The target is the probable GTP-binding protein EngB from Synergistaceae. A nanobody is modelled against a largely helical patch of its surface.

Target sequence: MLWRAQLIACAYRYDQVPPHHLPEVVMVGRSNVGKSSLINAMIGQRLAKVSKTPGKTRSVNFFEVQGDPPFVLVDLPGYGFAARSGGELELWRRLIERYFRSSRVSLVLQLVDFRHGFLKNDRQMEEYLAGLQIPVGVVFTKLDKVSGSRRKSALDAYVKEGFRCSIGPFLVSSETKEGLGDLKSGLSLWLKEGSVPREGL

Starting nanobody: QVQLQESGGGLVQAGGSLRLSCAASGILLGNSVVAWYRQTPGKQRERIAIIYLNGKIQYVDSVKGRFTISRDDAKNTMYLQMNSLIPEDTAVYYCNLKEYRPFDINKFWGRGTQVTVSS

The predicted pose of the binder on its target:
């Protein structure tokens, strides 16, 4: 399943968020979780910039994806705050608040580094999304950094701790492409069926 | 400084009604998840009604159809309308606010108001 995409907007403020008619799938995660690398691997293109500096991405990037069905993939700035000034953090918060309260979001993909599981910032984002009642798919990234013999026990431990998850979890590696097929298929199914309100299924 | 003040509790006959209010200061309800909890002696505090940030409302089964949570953002006040009260509804009722900002979720409790339903 090959997806092609176009960058259609970069927004630094909510009034720069583009209008469109497609469902939105939003990616969130700690800085350096591999979000941009995963985007590029999913679309087979190098449209999303990869940065090694935490907190460096400052815009919300909108990719129109020719999936089945078509959708907009929204790349939010990562939530690692060590490199952000207090003013930059507050601007980030205002943008994220306005965006998530806008009712545009069909699904959030919360990216979590498989090596570590849910860290404090991941749990804070999880609680925030629960307060909004936004559906979440959990994506464990960097699967290639965990030996095959340890993957099941790591996943079992994370499941036992619990997390909010409407689809998935998905285990992926942008490096090896492992798990991308399942992630793409899960998204396609959600986008075909998930526009129905959860209470009205 | 955030303060929550419940009012409207008291003694009521079974089958009667009460309306609880929770006035907030130092926090805007529009940025908050609002909820009512109750606690009977010897039991854990139970969430009975909630309004999420997207406006979705949920109730526990024991109060569904009898209780209504609402809020008035202009008055910065939330409410719990309690109808068809039964003795099992006797408890201390607490309002709860969670200010939901990304990576800054703050939780606040009222002091509680006693509701007593006599048979």
């Amino acid at each position: 399943m090959l997806w092609r995409a176009q960058l259609i907007a970069c927004a630094y403020r909510y009034d720069q968020v583009p209008p469109h008619h497609l469902p939105e799938v939003v990616m969130v995660g700690r800085s350096n979780v591999g979000k941009s690398s995963l985007i590029n691997a999913m679309i087979g293109q190098r449209l999303a910039k990869v940065s090694k500096t935490p907190g460096k991405t400052r815009s919300v990037n909108f990719f129109e994806v020719q999936g089945d069905p078509p959708f907009v993939l929204v790349d939010l700035p990562g939530y690692g705050f060590a490199a952000r000034s207090g003013g930059e953090l507050e601007l980030w918060r205002r943008l994220i608040e306005r965006y998530f309260r806008s009712s545009r979001v069909s699904l959030v993909l919360q990216l979590v580094d498989f090596r570590h599981g849910f860290l404090k910032n991941d749990r804070q984002m999880e609680e925030y999304l629960a307060g909004l009642q936004i559906p979440v798919g959990v994506v464990f990234t960097k699967l290639d950094k965990v030996s095959g013999s340890r993957r099941k026990s790591a996943l079992d431990a994370y499941v036992k701790e619990g997390f909010r998850c409407s689809i998935g979890p998905f285990l992926v590696s942008s490096e090896t492409k492992e798990g991308l097929g399942d992630l793409k298929s899960g998204l396609s199914l959600w986008l075909k069926e998930g526009s129905v309100p959860r209470e009205g299924l | 400084q955030v303060q929550l003040q419940e009012s409207g509790g008291g003694l009521v006959q079974a089958g009667g009604s009460l309306r609880l209010s929770c006035a907030a200061s130092g926090i805007l309800l529009g940025n908050s998840v609002v909820a009512w909890y109750r606690q009977t002696p010897g039991k854990q505090r139970e969430r009975i009604a909630i309004i999420y940030l997207n406006g979705k409302i949920q109730y526990v089964d024991s109060v569904k159809g009898r209780f209504t949570i609402s809020r008035d953002d202009a008055k910065n006040t939330m409410y719990l309308q309690m109808n068809s009260l039964i003795p099992e509804d006797t408890a201390v009722y607490y309002c709860n606010l969670k200010e939901y900002r990304p990576f800054d979720i703050n939780k606040f409790w009222g002091r509680g108001t006693q509701v007593t339903v006599s048979s």

All structures and binding effects here are computed, not measured. Numbering is sequential along each chain and follows no antibody scheme.

The site combines nonpolar and aromatic residues (Trp92, Ile96, Met125, Tyr128), acidic ones (Glu90, Glu97, Glu127) and a helix end running from Gly131 to Gln133. The nanobody's CDR3 covers the first two groups, while CDR2 meets the helix end. Each variant is built on the working design, the best so far, and compared with it.

## Variant 1

Asn54Val + Pro102Tyr lowers predicted affinity. Binder Asn54 originally hydrogen-bonds to the backbone of target Leu132, and binder Pro102 nestles among target Trp92, Arg93, Ile96, Glu97 and Tyr128. The variant has no reliable pose, so explanations are inferences: valine cannot make the side-chain hydrogen bond, and tyrosine may fit poorly in proline's place.

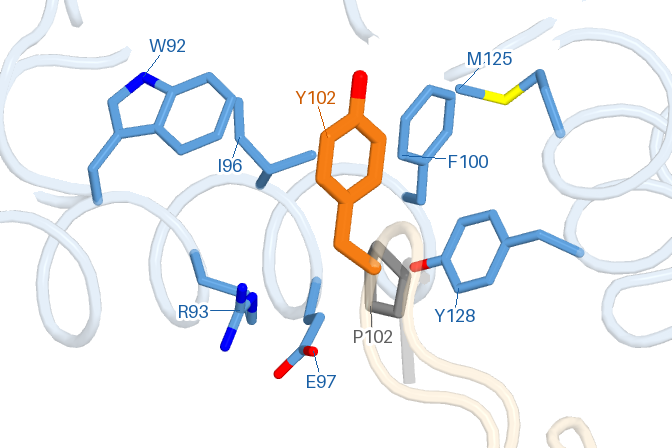
Binder Pro102Tyr, with the old side chain gray, the new one orange and target residues, including Trp92, Ile96 and Tyr128, blue. Here and below, any dashes link polar atoms that lie close in one sampled model; only those that persist from model to model count as bonds in the text.

## Variant 2

Leu53His + Arg101Asn is predicted to bind far worse. Binder Leu53 rests against target Gly131 and Leu132, while binder Arg101 forms salt bridges with target Glu90 and Glu97. The new contacts are uncertain, but a short, neutral asparagine cannot replace those bridges, which may explain part of the loss.

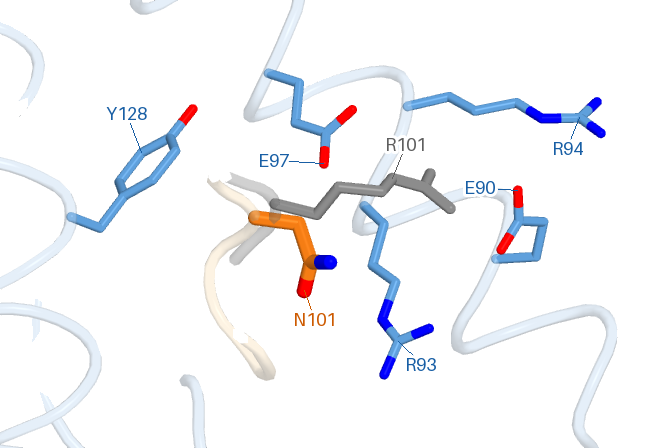
Binder Arg101Asn near target Glu90, Arg93 and Glu97.

## Variant 3

With Pro102Thr + Lys107His, predicted affinity decreases sharply. These CDR3 mutations replace the proline lying against target Trp92 and Ile96 and the lysine paired with target Glu127. No dependable pose emerges. Added polarity in a nonpolar patch and the exchange of a positive charge for mostly neutral histidine could both contribute.

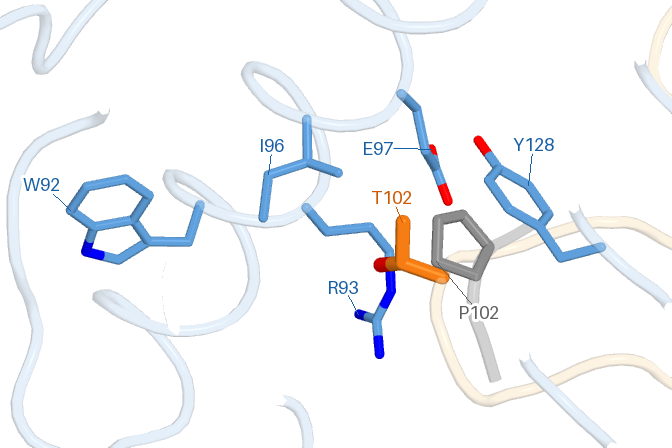
Binder Pro102Thr among target Trp92, Ile96 and Tyr128.

## Variant 4

Tyr52Thr + Lys56Leu is predicted to diminish binding greatly. Both original CDR2 residues lie against target Gln133, and the tyrosine also covers target Gly131. The shorter replacements may fail to reach this surface, although the variant cannot be placed with confidence.

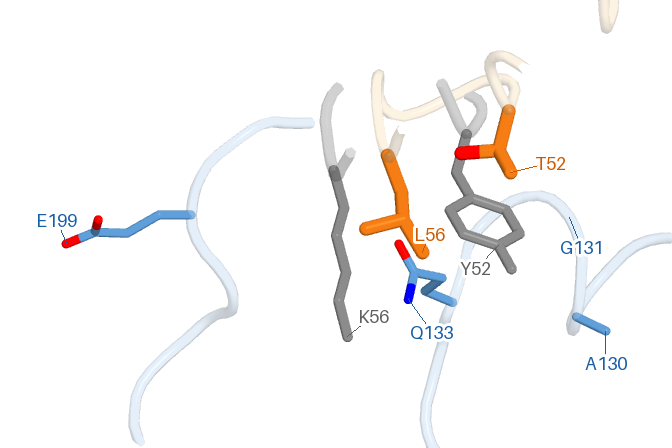
Binder Tyr52Thr + Lys56Leu beside target Gly131 and Gln133.

## Variant 5

Predicted affinity is much lower for Gln58Ala + Tyr100Trp. Binder Gln58 only grazes target Gln133, whereas binder Tyr100 sits against target Glu127, Tyr128 and Gly131. Tryptophan may be too bulky for that helix face, but without a trustworthy pose this remains a guess.

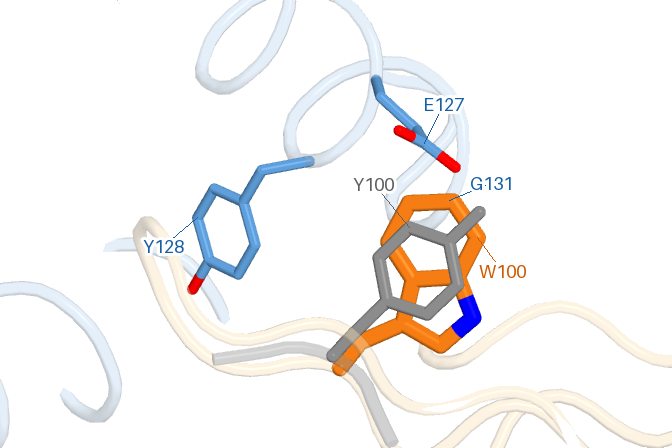
Binder Tyr100Trp with target Glu127, Tyr128 and Gly131.

## Variant 6

Predicted affinity is much higher for Lys98Asp + Tyr100Ile, which becomes the working design. In CDR3, Ile100 keeps only the tyrosine's contact with target Tyr128, and binder Ile105 loses its own contact with that ring. Binder Lys98 had no steady partner, and its replacement puts a negative charge near target Glu127.

Less packing and an apparent repulsion do not explain the gain. The loop may adopt its bound shape more easily, but neither mutation can be credited alone.

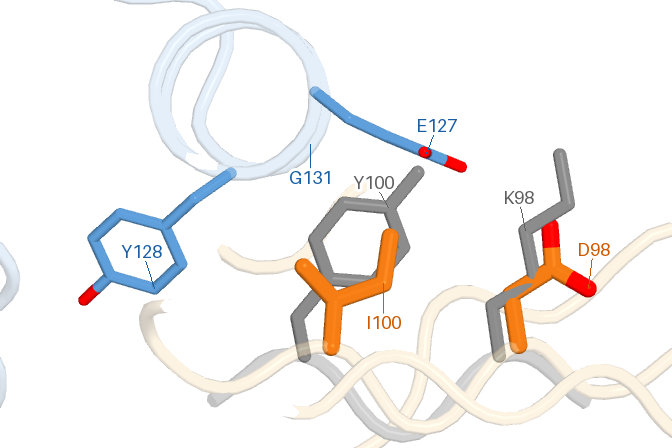
Binder Lys98Asp + Tyr100Ile near target Glu127, Tyr128 and Gly131.

## Variant 7

Leu53His + Asp104Trp is predicted to bind much worse. Binder Leu53 packs at the helix end and shares a backbone hydrogen bond with target Gly131, while binder Asp104 has only marginal contact with target Arg93. The new arrangement is unresolved. A second loss involving His53 casts suspicion on it, though the large tryptophan could also disturb CDR3.

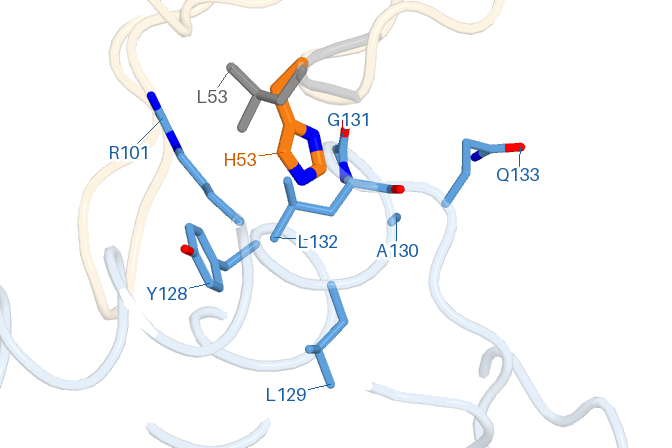
Binder Leu53His, overlaid on the earlier design's pose, near target Gly131 and Leu132.

## Variant 8

Val33Ala + Ile105Leu brings a large decrease in predicted affinity. Val33 in CDR1 touches target Gly131, and Ile105 in CDR3 leans on target Glu127. The variant's placement is unreliable. Both positions stay nonpolar, suggesting that reach or branching matters as well as hydrophobicity.

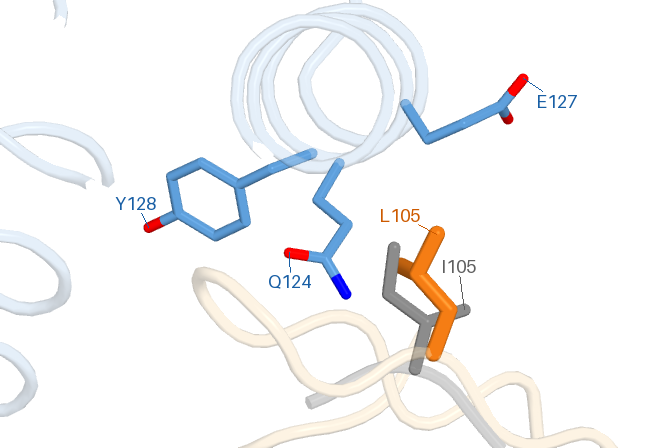
Binder Ile105Leu beside target Gln124, Glu127 and Tyr128.

## Variant 9

Leu53Phe + Ile100His is predicted to diminish binding substantially. Binder Phe53 keeps the backbone hydrogen bond to target Gly131 and packs against the target's Arg101 and Leu132. Binder His100 touches target Tyr128 and Gly131 and hydrogen-bonds to the Tyr128 backbone.

However, packing is lost between binder position 53 and target Gly131, and between binder Asn54 and target Leu132. Poorer seating of CDR2, or the cost of burying a polar histidine, may outweigh the added contacts.

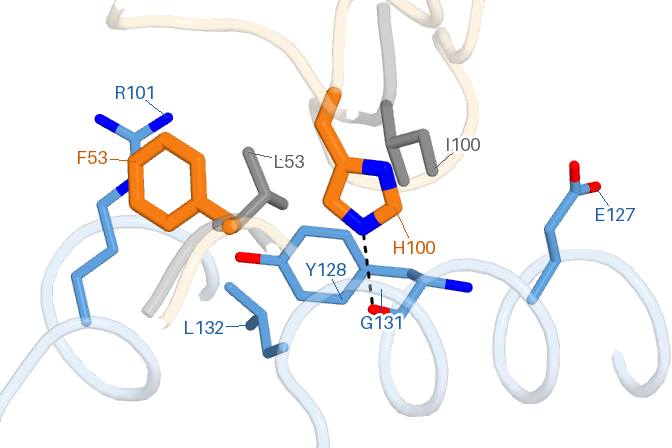
Binder Leu53Phe + Ile100His with the target's Arg101, Tyr128, Gly131 and Leu132.

## Variant 10

For Asn31Val + Tyr52Asp, predicted affinity is far lower. Asn31 in CDR1 merely brushes the target's Arg101, while binder Tyr52 covers target Gly131 and Gln133. There is no convincing pose to inspect. Glycine leaves backbone exposed for a flat ring to rest on, and a small, charged aspartate is probably a poor substitute.

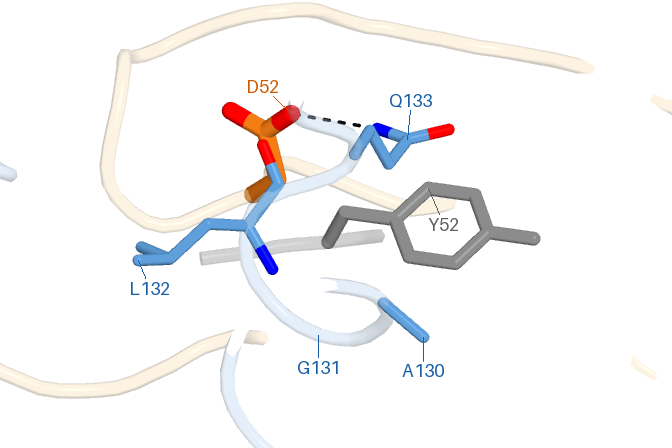
Binder Tyr52Asp near target Gly131 and Gln133.

## Variant 11

Ile100Pro + Ile105Phe decreases predicted affinity steeply. The two binder isoleucines contact target Tyr128 and Glu127, respectively, and their replacements cannot be located reliably. Proline could constrain the CDR3 backbone unfavorably, and phenylalanine could crowd the target helix.

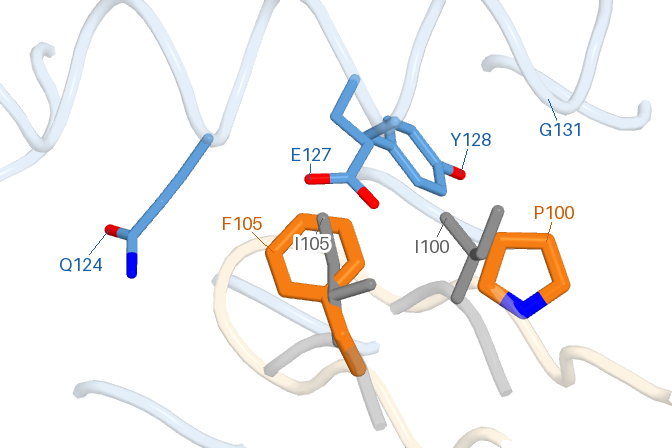
Binder Ile100Pro + Ile105Phe beside target Glu127 and Tyr128.

## Variant 12

Ile100Leu + Ile105Phe is also predicted to bind far worse. Whether the packing against target Tyr128 and Glu127 survives is unclear, since the pose is again uncertain. Leucine is a milder change than proline, which points toward the shared Phe105 as a liability without isolating it.

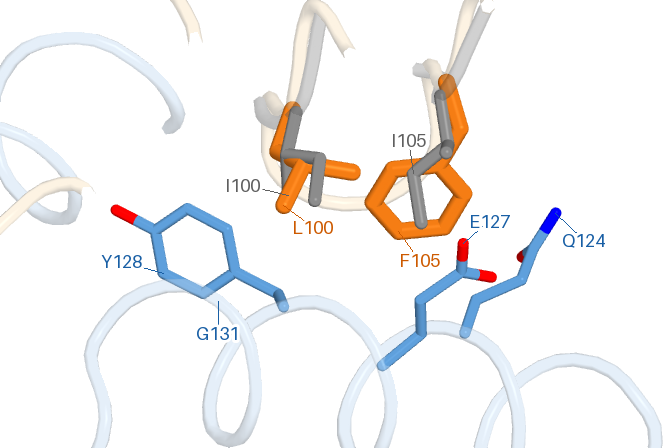
Binder Ile100Leu + Ile105Phe with target Gln124, Glu127 and Tyr128.

## Variant 13

With Gln58Lys + Ile100Met, predicted affinity increases, and both mutations carry forward. Binder Lys58 hydrogen-bonds to target Gln133, which the glutamine scarcely reached. Binder Met100 maintains packing against target Tyr128, and binder Ile105 regains contact with that ring. Lysine's reach and methionine's flexibility may both help, but their shares cannot be separated.

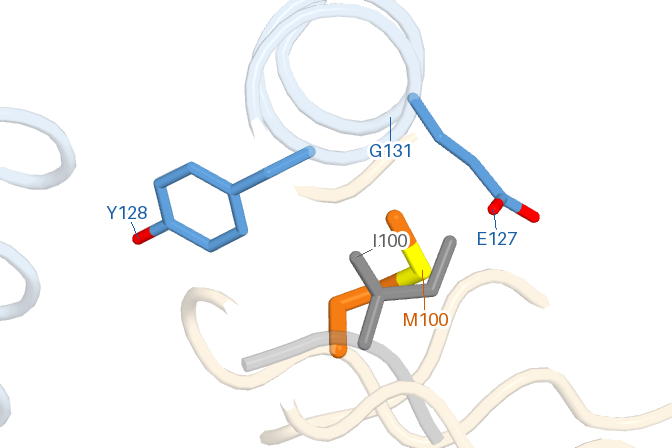
Binder Ile100Met near target Glu127, Tyr128 and Gly131.

## Variant 14

Leu53Arg + Asp104Gly has much lower predicted affinity. In the working design, binder Leu53 contacts the target's Arg101, Gly131 and Leu132, while binder Asp104 hardly meets target Arg93. No pose is well supported. An arginine at 53 might be repelled by the target's Arg101, and glycine might loosen CDR3.

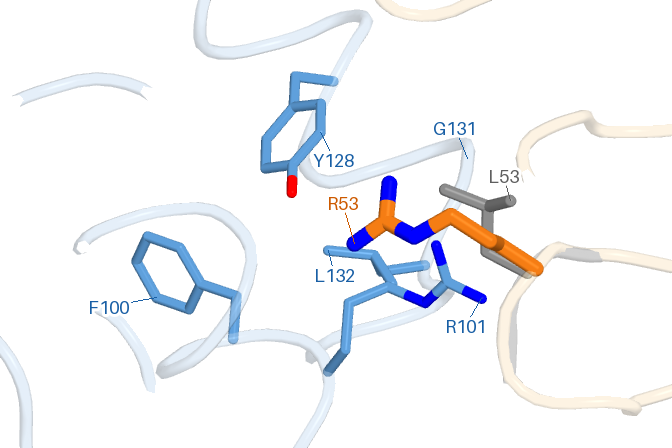
Binder Leu53Arg, overlaid on the earlier design's pose, near the target's Arg101, Gly131 and Leu132.

## Variant 15

Glu99Tyr + Pro102Leu is predicted to boost binding, and both mutations are kept. Binder Leu102 retains most of proline's packing, trading target Arg93 for Met125. Its backbone still hydrogen-bonds to target Arg93 and now also to Glu97, plausibly because leucine has the amide hydrogen that proline lacks. Binder Phe103 gains a backbone hydrogen bond to target Gln124. Binder position 99 has no steady target contact before or after, though an indirect contribution is possible.

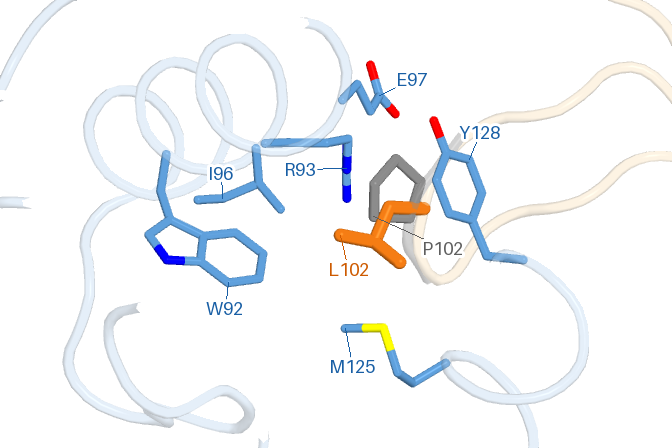
Binder Pro102Leu among target Trp92, Ile96, Glu97, Met125 and Tyr128.

## The final design

The best design overall is Gln58Lys + Lys98Asp + Glu99Tyr + Tyr100Met + Pro102Leu. Its predicted affinity is far higher than the starting nanobody's, and its interface is modelled with confidence.

Final sequence: QVQLQESGGGLVQAGGSLRLSCAASGILLGNSVVAWYRQTPGKQRERIAIIYLNGKIKYVDSVKGRFTISRDDAKNTMYLQMNSLIPEDTAVYYCNLDYMRLFDINKFWGRGTQVTVSS

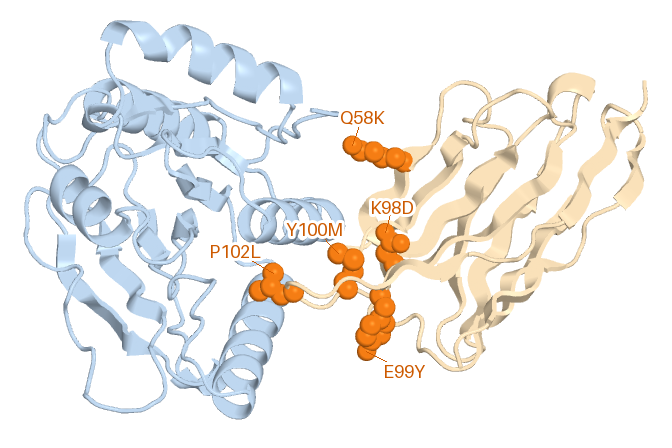
The final complex, with the target pale blue, the binder pale orange and side chains that differ from the start as orange spheres.

## What the target favors

In CDR3, the predictions favor nonpolar side chains against the target helices: Met100 on target Tyr128, Leu102 against target Trp92, Ile96 and Met125, and Ile105 beside target Glu127 and Tyr128. Binder Phe103, never varied, adds aromatic packing against target Tyr79 and Trp92. Positive charges flank this core, with binder Arg101 bridging to target Glu90 and Glu97, and binder Lys107 to target Glu127. Binder Asp98 and Tyr99 accompany predicted gains that their own contacts do not explain.

At the helix end, the favored arrangement keeps binder Val33, aromatic Tyr52 and aliphatic Leu53 around target Gly131. Binder Asn54 and Lys58 supply hydrogen bonds to the target's Leu132 backbone and Gln133.

The predictions argue against small residues at binder position 52, rings or arginine at 53, tryptophan, histidine or proline at 100, tyrosine or threonine at 102, leucine or phenylalanine at 105, and loss of the charges at 101 and 107. Every mutation comes paired with another, so each of these preferences remains an inference.